User: How can a nanobody grip a surface where greasy methionines and leucines lie among acids, amides and histidines? The target is a DUF1934 family protein from Savagea.

Target: MEQAIQLKIRSLIQHPGHEPMIEYQKVAGTLFKKARSTYIRYDDRMSGEVIQTTLKVSERELVIFRKGAVTMKLPLTIGLRRAATYSNNGMNMQLESEAERLLVRREEDQYSIDVTYHLYANEDKLGTYELALTYTEATK

Starting nanobody: QVQLQESGGGLVQPGGSLRLSCAASGDITRFILGGWYRQSPGKQRELVATITSSGGTYHVYSVKGRFTISRENAKNAWYLQMNSLKPEDTGVYYCHALSGRFLSSWGQGTQVTVSS

Structure prediction before any mutation:
Amino acid sequence: MEQAIQLKIRSLIQHPGHEPMIEYQKVAGTLFKKARSTYIRYDDRMSGEVIQTTLKVSERELVIFRKGAVTMKLPLTIGLRRAATYSNNGMNMQLESEAERLLVRREEDQYSIDVTYHLYANEDKLGTYELALTYTEATK
Amino acid sequence: QVQLQESGGGLVQPGGSLRLSCAASGDITRFILGGWYRQSPGKQRELVATITSSGGTYHVYSVKGRFTISRENAKNAWYLQMNSLKPEDTGVYYCHALSGRFLSSWGQGTQVTVSS
Repeated sequence: MEQAIQLKIRSLIQHPGHEPMIEYQKVAGTLFKKARSTYIRYDDRMSGEVIQTTLKVSERELVIFRKGAVTMKLPLTIGLRRAATYSNNGMNMQLESEAERLLVRREEDQYSIDVTYHLYANEDKLGTYELALTYTEATK
Repeated sequence: QVQLQESGGGLVQPGGSLRLSCAASGDITRFILGGWYRQSPGKQRELVATITSSGGTYHVYSVKGRFTISRENAKNAWYLQMNSLKPEDTGVYYCHALSGRFLSSWGQGTQVTVSS
């Protein structure tokens, strides 16, 4: 069963040779649980585009799915470089993703997720990214 | 958002060479990947080559050894050197930039025609 949630999201983007960029958002989203995973879905509104983002959360793995203006799958596992995908209009591109840090916490009805990860293409590091989000589960 | 401008297309005989240029303006310095795609009539746009901001390259098999992607960081530009051109290389060539947020920007296209 889906629940409505309010998400607070902090994103940090670090590309080689540039100052880090930090962004904050508050967005409405949905939460649902299936098998041993928690799914969090929200619309990310980048530069006039709406991109549906789904986080599949487990204790040792986070998978980011994006759908809309881009289609992406980023599996994030600590210390393991994994195949990641990007496509646009049927054009596929292979990336690799690796989590440096992944922390999933629950205190009562408050839940937080913090991940630091790297992306690679053509064997080069594209950048380092942090994603921190918090939400409260609906109790009533 | 970036604006991309291609140049260097044209008509050449089989076996000839062309060099395509993509000049970027705006905030392209934030791109993580640049590329070239092509589209033949009646077909979908297909990847030709990519280059990272650090210079790592990838070329699809059909052009490997004949085409070379390169970049010039100081000019915020990347290039496609096309040698040993074949009629099947005919199409509209588009430059492409991928931002750090994985949003695509496309040029308007430049025609490449390889025929006798």

Expert: It must bury nonpolar atoms without stranding polar ones. All structures and outcomes here are computed, not measured. Numbering is sequential along each chain, not an antibody scheme. Each round makes replacements in the template, the best nanobody so far.

User: Leu33 in CDR1 rests on target Met93; Tyr58 in CDR2 grazes target Asn122. True or false: L33A with Y58F changes predicted binding very little.

Expert: False; predicted binding deteriorates, so the template stays. Phe58 packs against target Asn122, but Ala33 hardly reaches Met93. Lost nonpolar bulk may be the cost.

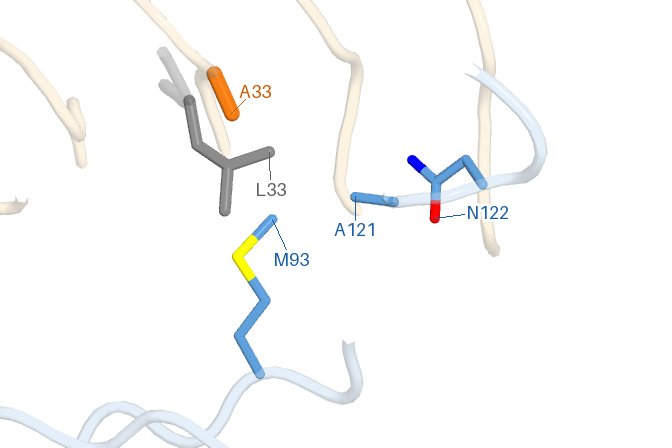
L33A is shown with the old side chain gray, the new orange, and target Met93, Ala121 and Asn122 blue. The close-ups each come from a single predicted structure, whose polar contacts are dashed; the discussion ignores those that don't recur across predictions.

User: Ser54 in CDR2 brushes target Asp124; Phe102 in CDR3 contacts target Met72, Tyr86 and Leu119. I'm curious whether S54L with F102L is predicted to bind more firmly.

Expert: Yes, more firmly in the model, making this the template. Leu54 meets target Pro16 and Asp124, Leu102 keeps Met72 and Leu119, and binder Gly100's backbone hydrogen-bonds to target Tyr129. Added packing or an easier CDR3 fit could be responsible.

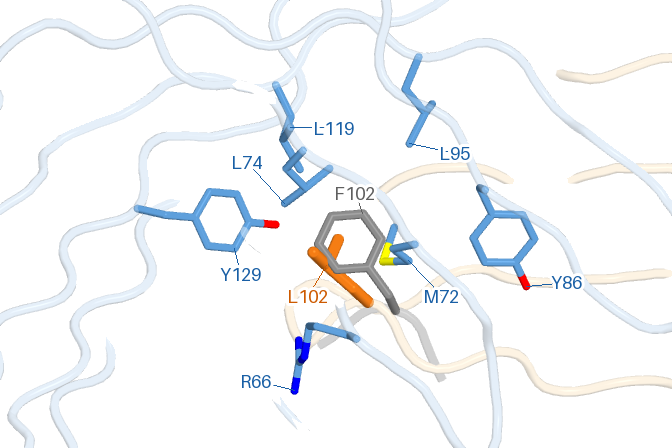
F102L appears among target Met72, Tyr86, Leu119 and Tyr129.

User: Tyr58 still grazes target Asn122, and Leu103 in CDR3 touches target Ser47. Is Y58K with L103M a predicted affinity gain?

Expert: Yes, predicted affinity improves, and both carry forward. Lys58 remains marginal, while Met103 reaches target Ser47, Ile51 and Val70. Flexible methionine plausibly fills this largely nonpolar patch better, though its effect isn't isolated.

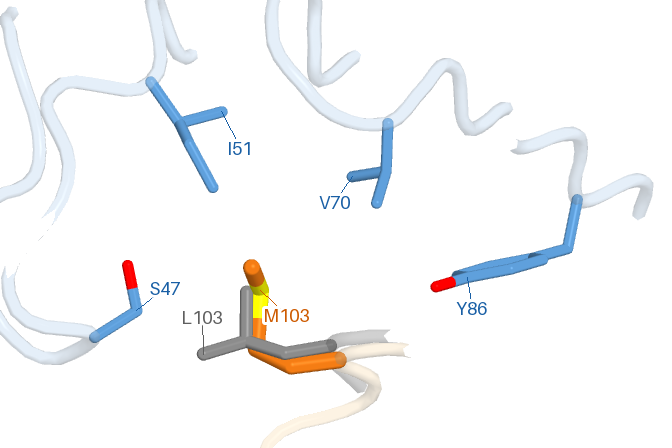
L103M is shown with target Ser47, Ile51 and Val70.

User: In CDR1, Thr29 hydrogen-bonds to target His18, and Arg30 leans on it. Which way does predicted affinity move with T29N and R30L?

Expert: Nowhere; the prediction stays about level, and the template stands. Asn29 contacts His18 without the hydrogen bond, and Leu30 finds no lasting partner, suggesting a tolerant edge.

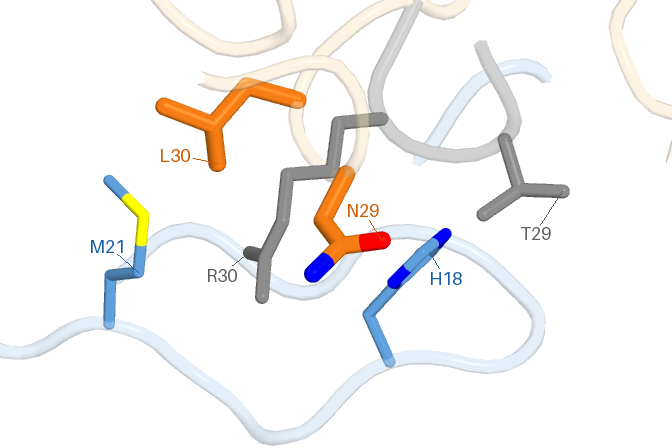
T29N and R30L appear near target His18 and Met21, with the old binder overlaid on the new pose.

User: Gly100's backbone bonds to target Tyr129; Leu102 contacts target Met72 and Leu119, its backbone bonding to Tyr86. True or false: G100F with L102F hardly changes predicted binding.

Expert: False; modelled binding weakens, and neither is kept. Phe100 meets target Ile13 and Met21 but loses the backbone bond, while Phe102 adds target Tyr129. The rings may crowd CDR3.

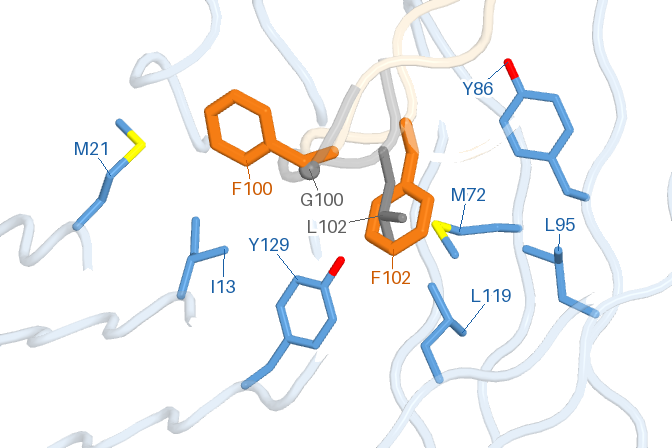
G100F and L102F are shown with target Ile13, Met21, Met72 and Tyr129.

User: Arg30 leans on target His18; Gly34, also in CDR1, has no stable contact. Would R30N with G34T hold the target more firmly in the model?

Expert: Yes, the predicted hold is firmer, and this becomes the template. Asn30 skims target His15 and His18, Thr34 stays off the target, and binder Leu33 gains target Ala121. The contacts don't clearly explain it; loop shape might.

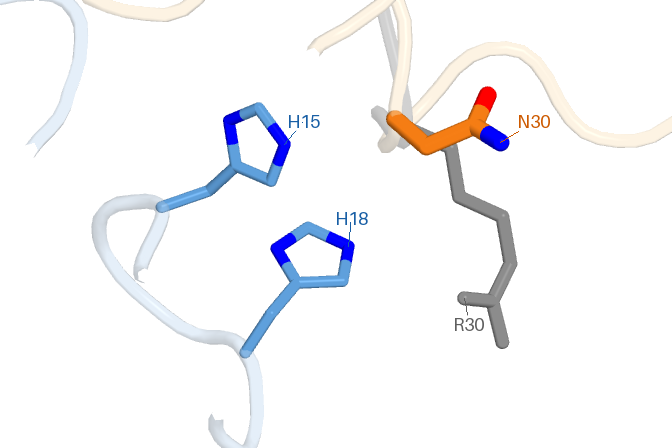
R30N appears beside target His15 and His18.

User: In CDR2, Thr50 bonds to target Asn122 through backbone and side chain; Gly55 brushes target Asp124. Is T50A with G55H a predicted gain?

Expert: No, predicted affinity falls sharply, so the template stays. His55 meets target Pro16, Ala50 loses contact, and other contacts rearrange. Removing the hydroxyl or glycine's flexibility may unseat CDR2.

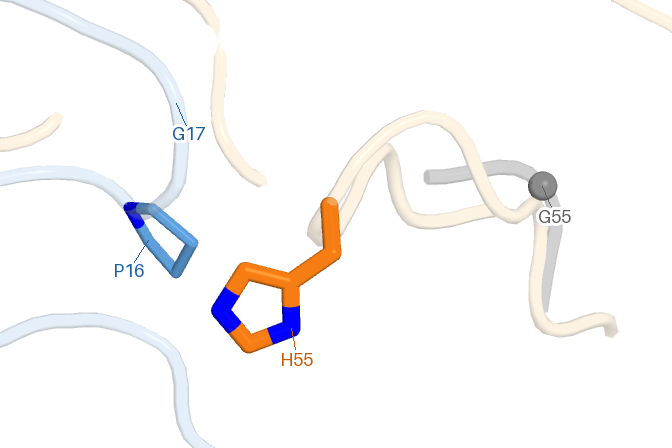
G55H appears near target Pro16 and Gly17, with the old binder overlaid on the new pose.

User: Asn30 skims target His15 and His18; Ser53 in CDR2 lacks a regular partner. Where does predicted affinity go with N30R and S53N?

Expert: The prediction stays put, as does the template. Arg30 just reaches target His18, and Asn53 target Pro16, probably too lightly to matter.

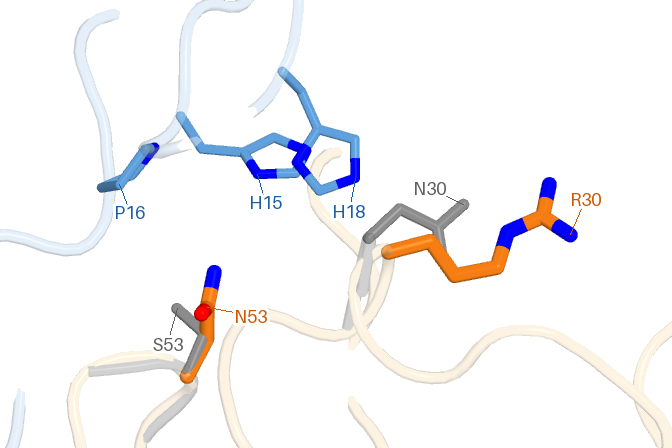
N30R and S53N are shown with target His15, Pro16 and His18.

User: Asn30 skims those same histidines, and Leu54 lies against target Pro16 and Asp124. True or false: N30S with L54E changes predicted binding very little.

Expert: True, and the template remains. Both new residues keep the old partners. Glutamate's methylenes may stand in for leucine despite the nearby acid.

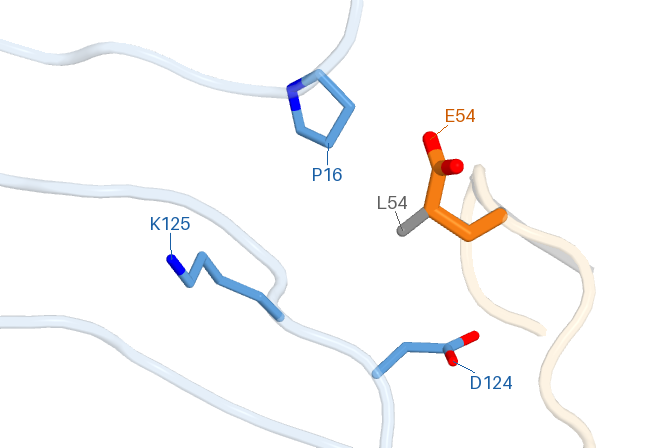
L54E appears beside target Pro16, Asp124 and Lys125.

User: Leu33 touches target Ala121; Leu102 engages target Met72, Leu119 and Tyr86. I wonder whether L33I with L102A gives a firmer predicted grip.

Expert: No, a far weaker one is predicted, and both are dropped. Ile33 adds target Met93 and Leu95. Ala102 keeps Met72 but loses Leu119 and Tyr86, bonding instead to target Ala69's backbone. Alanine seems too small to seat CDR3.

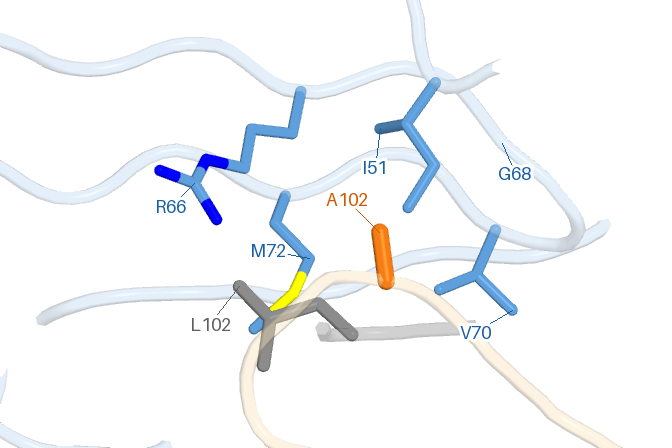
L102A appears near target Val70 and Met72, with the old binder overlaid on the new pose.

User: Gly56's backbone in CDR2 bonds to target Asn122 and Asp124; Arg101 in CDR3 forms a salt bridge with target Glu23. Does G56R with R101D raise predicted affinity?

Expert: No, it reduces predicted affinity; the template stands. Arg56 forms salt bridges with target Glu123 and Asp124 but loses the backbone bond to Asp124. Asp101 only brushes target Ile13 and Arg66. Losing the Glu23 pairing may outweigh the new bridges.

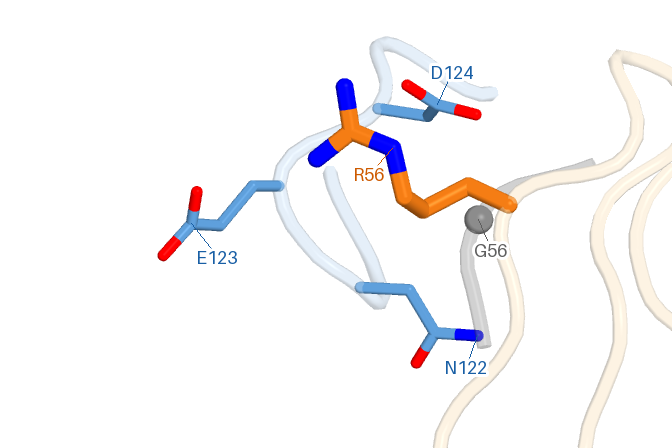
G56R is shown with target Asn122, Glu123 and Asp124.

User: Ile32 in CDR1 contacts target His15 and Leu126, and Gly56 has those backbone bonds. Which direction does computed affinity take with I32L and G56N?

Expert: Steeply downward in the prediction, so neither stays. Leu32 keeps both partners. Asn56 hydrogen-bonds to target Asp124, but the backbone bonds from binder positions 50 and 56 vanish. This close approach probably favors glycine.

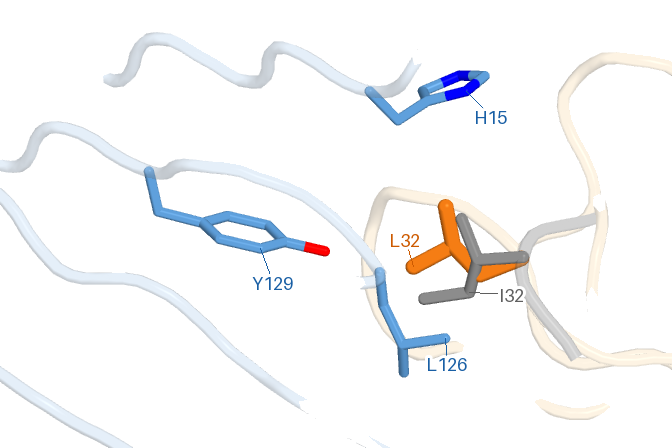
I32L appears among target His15, Leu126 and Tyr129.

User: Ile32 touches target His15 and Leu126; Leu102 nestles against target Met72 and Leu119. True or false: I32T with L102M barely alters predicted binding.

Expert: True; the template is unchanged. Thr32 loses His15 but bonds to Leu126's backbone, and Met102 keeps leucine's partners while packing against target Tyr86. Both look like workable substitutes.

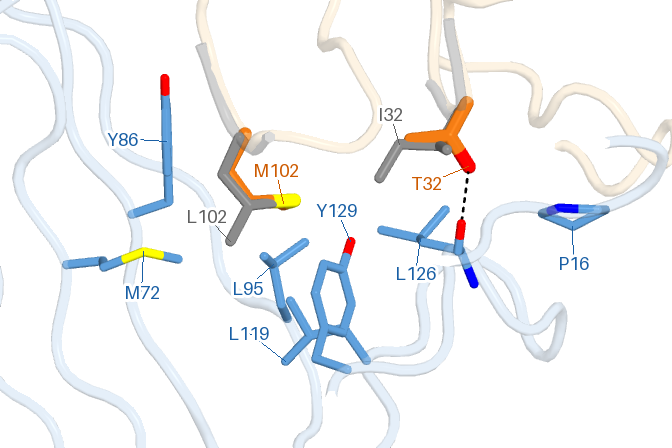
I32T and L102M are shown with target Met72, Tyr86, Leu119 and Leu126.

User: In CDR3, His96 rests on target Met91 and Leu98 on target Tyr86. Is H96Y with L98P expected to bind more firmly?

Expert: No, far less firmly by prediction, and both are discarded. Tyr96 bonds to target Tyr86 and touches Met93, but Pro98 loses contact, and binder Gly100 and Trp106 lose hydrogen bonds. Rigid proline or bulkier tyrosine may distort the loop.

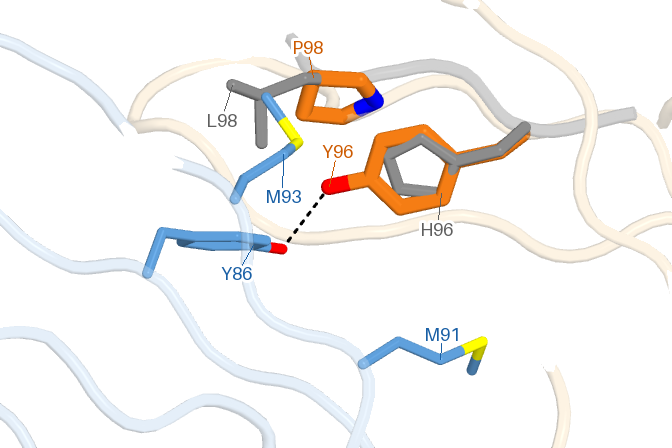
H96Y and L98P appear beside target Tyr86, Met91 and Met93.

User: Leu54 contacts target Pro16 and Asp124. Ser104 in CDR3 touches target Asn88 and bonds to Tyr86 through backbone and hydroxyl. Is L54N with S104I a predicted gain?

Expert: No, predicted affinity drops greatly; the template stays. Asn54 retains only glancing contacts. Ile104 presses against target Tyr86, Asn88 and Met93, but this packing apparently cannot offset the lost hydrogen bonds and looser CDR2.

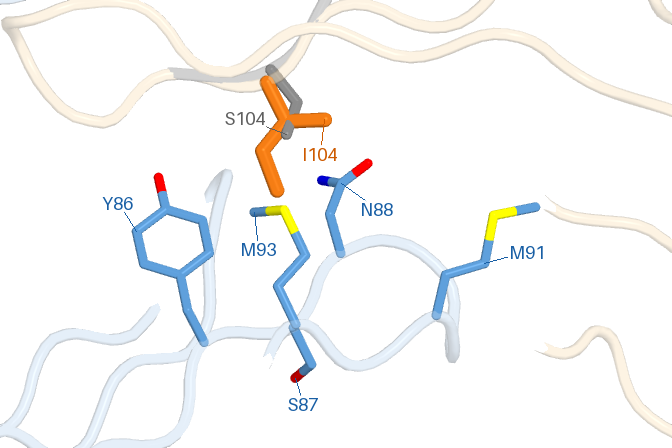
S104I is shown with target Tyr86, Asn88 and Met93.

User: Lys58 grazes target Asn122; Gly100's backbone bonds to target Tyr129. Which way does predicted affinity move with K58T and G100V?

Expert: Downward in the model, so neither is kept. Thr58 bonds to Asn122, and Val100 keeps its backbone bond while adding target His15 and Met21. However, binder Leu54 loses target Pro16, and binder Met103 loses target Val70. Bulk at 100 may shift the fit.

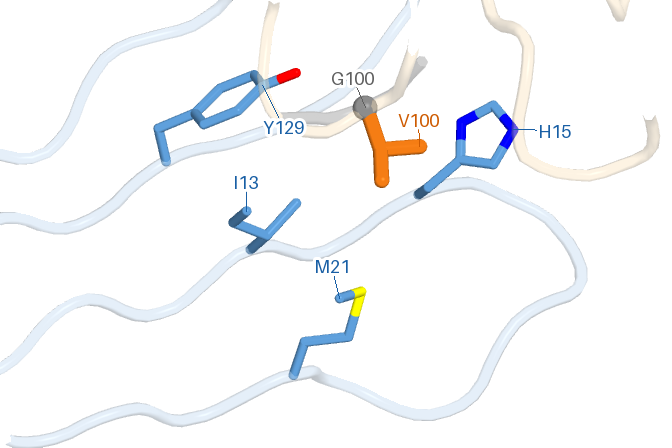
G100V appears among target Ile13, His15, Met21 and Tyr129.

User: Which design ranks best overall?

Expert: The one carrying R30N, G34T, S54L, Y58K, F102L and L103M. Its predicted binding is far better than the start's, with a confidently modelled interface.

Best design: QVQLQESGGGLVQPGGSLRLSCAASGDITNFILTGWYRQSPGKQRELVATITSLGGTKHVYSVKGRFTISRENAKNAWYLQMNSLKPEDTGVYYCHALSGRLMSSWGQGTQVTVSS

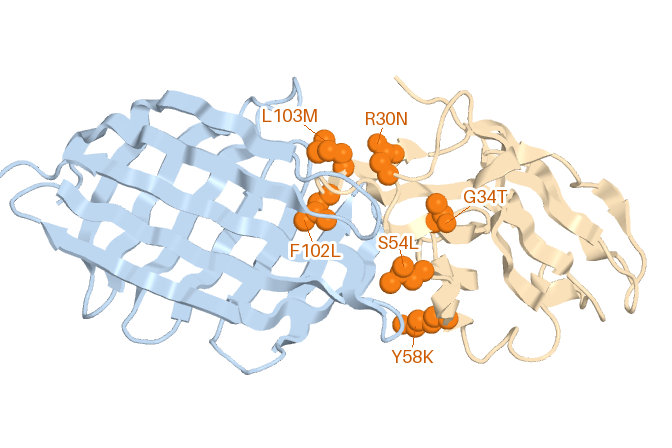
The whole complex shows the target pale blue, the binder pale orange, and side chains differing from the start as orange spheres.

User: What does this target want from a binder?

Expert: Replacements come in pairs, so individual preferences are inferences. In CDR3, the predictions favor leucine or methionine at 102 against target Met72 and Leu119, methionine at 103 against target Ile51 and Val70, and leucine at 98 on target Tyr86. Binder Tyr37, His96 and Trp106 surround target Met91.

They also favor precise polar contacts: binder Ser104 with target Tyr86, binder Arg101 with target Glu23, and binder Thr50, Thr52 and Gly56 with target Asn122 and Asp124. Binder positions 29, 30 and 53 look forgiving. The predictions argue against replacing glycine at 56 or 100, shrinking 33 or 102 to alanine, putting proline at 98, or giving up the hydroxyls at 50 and 104.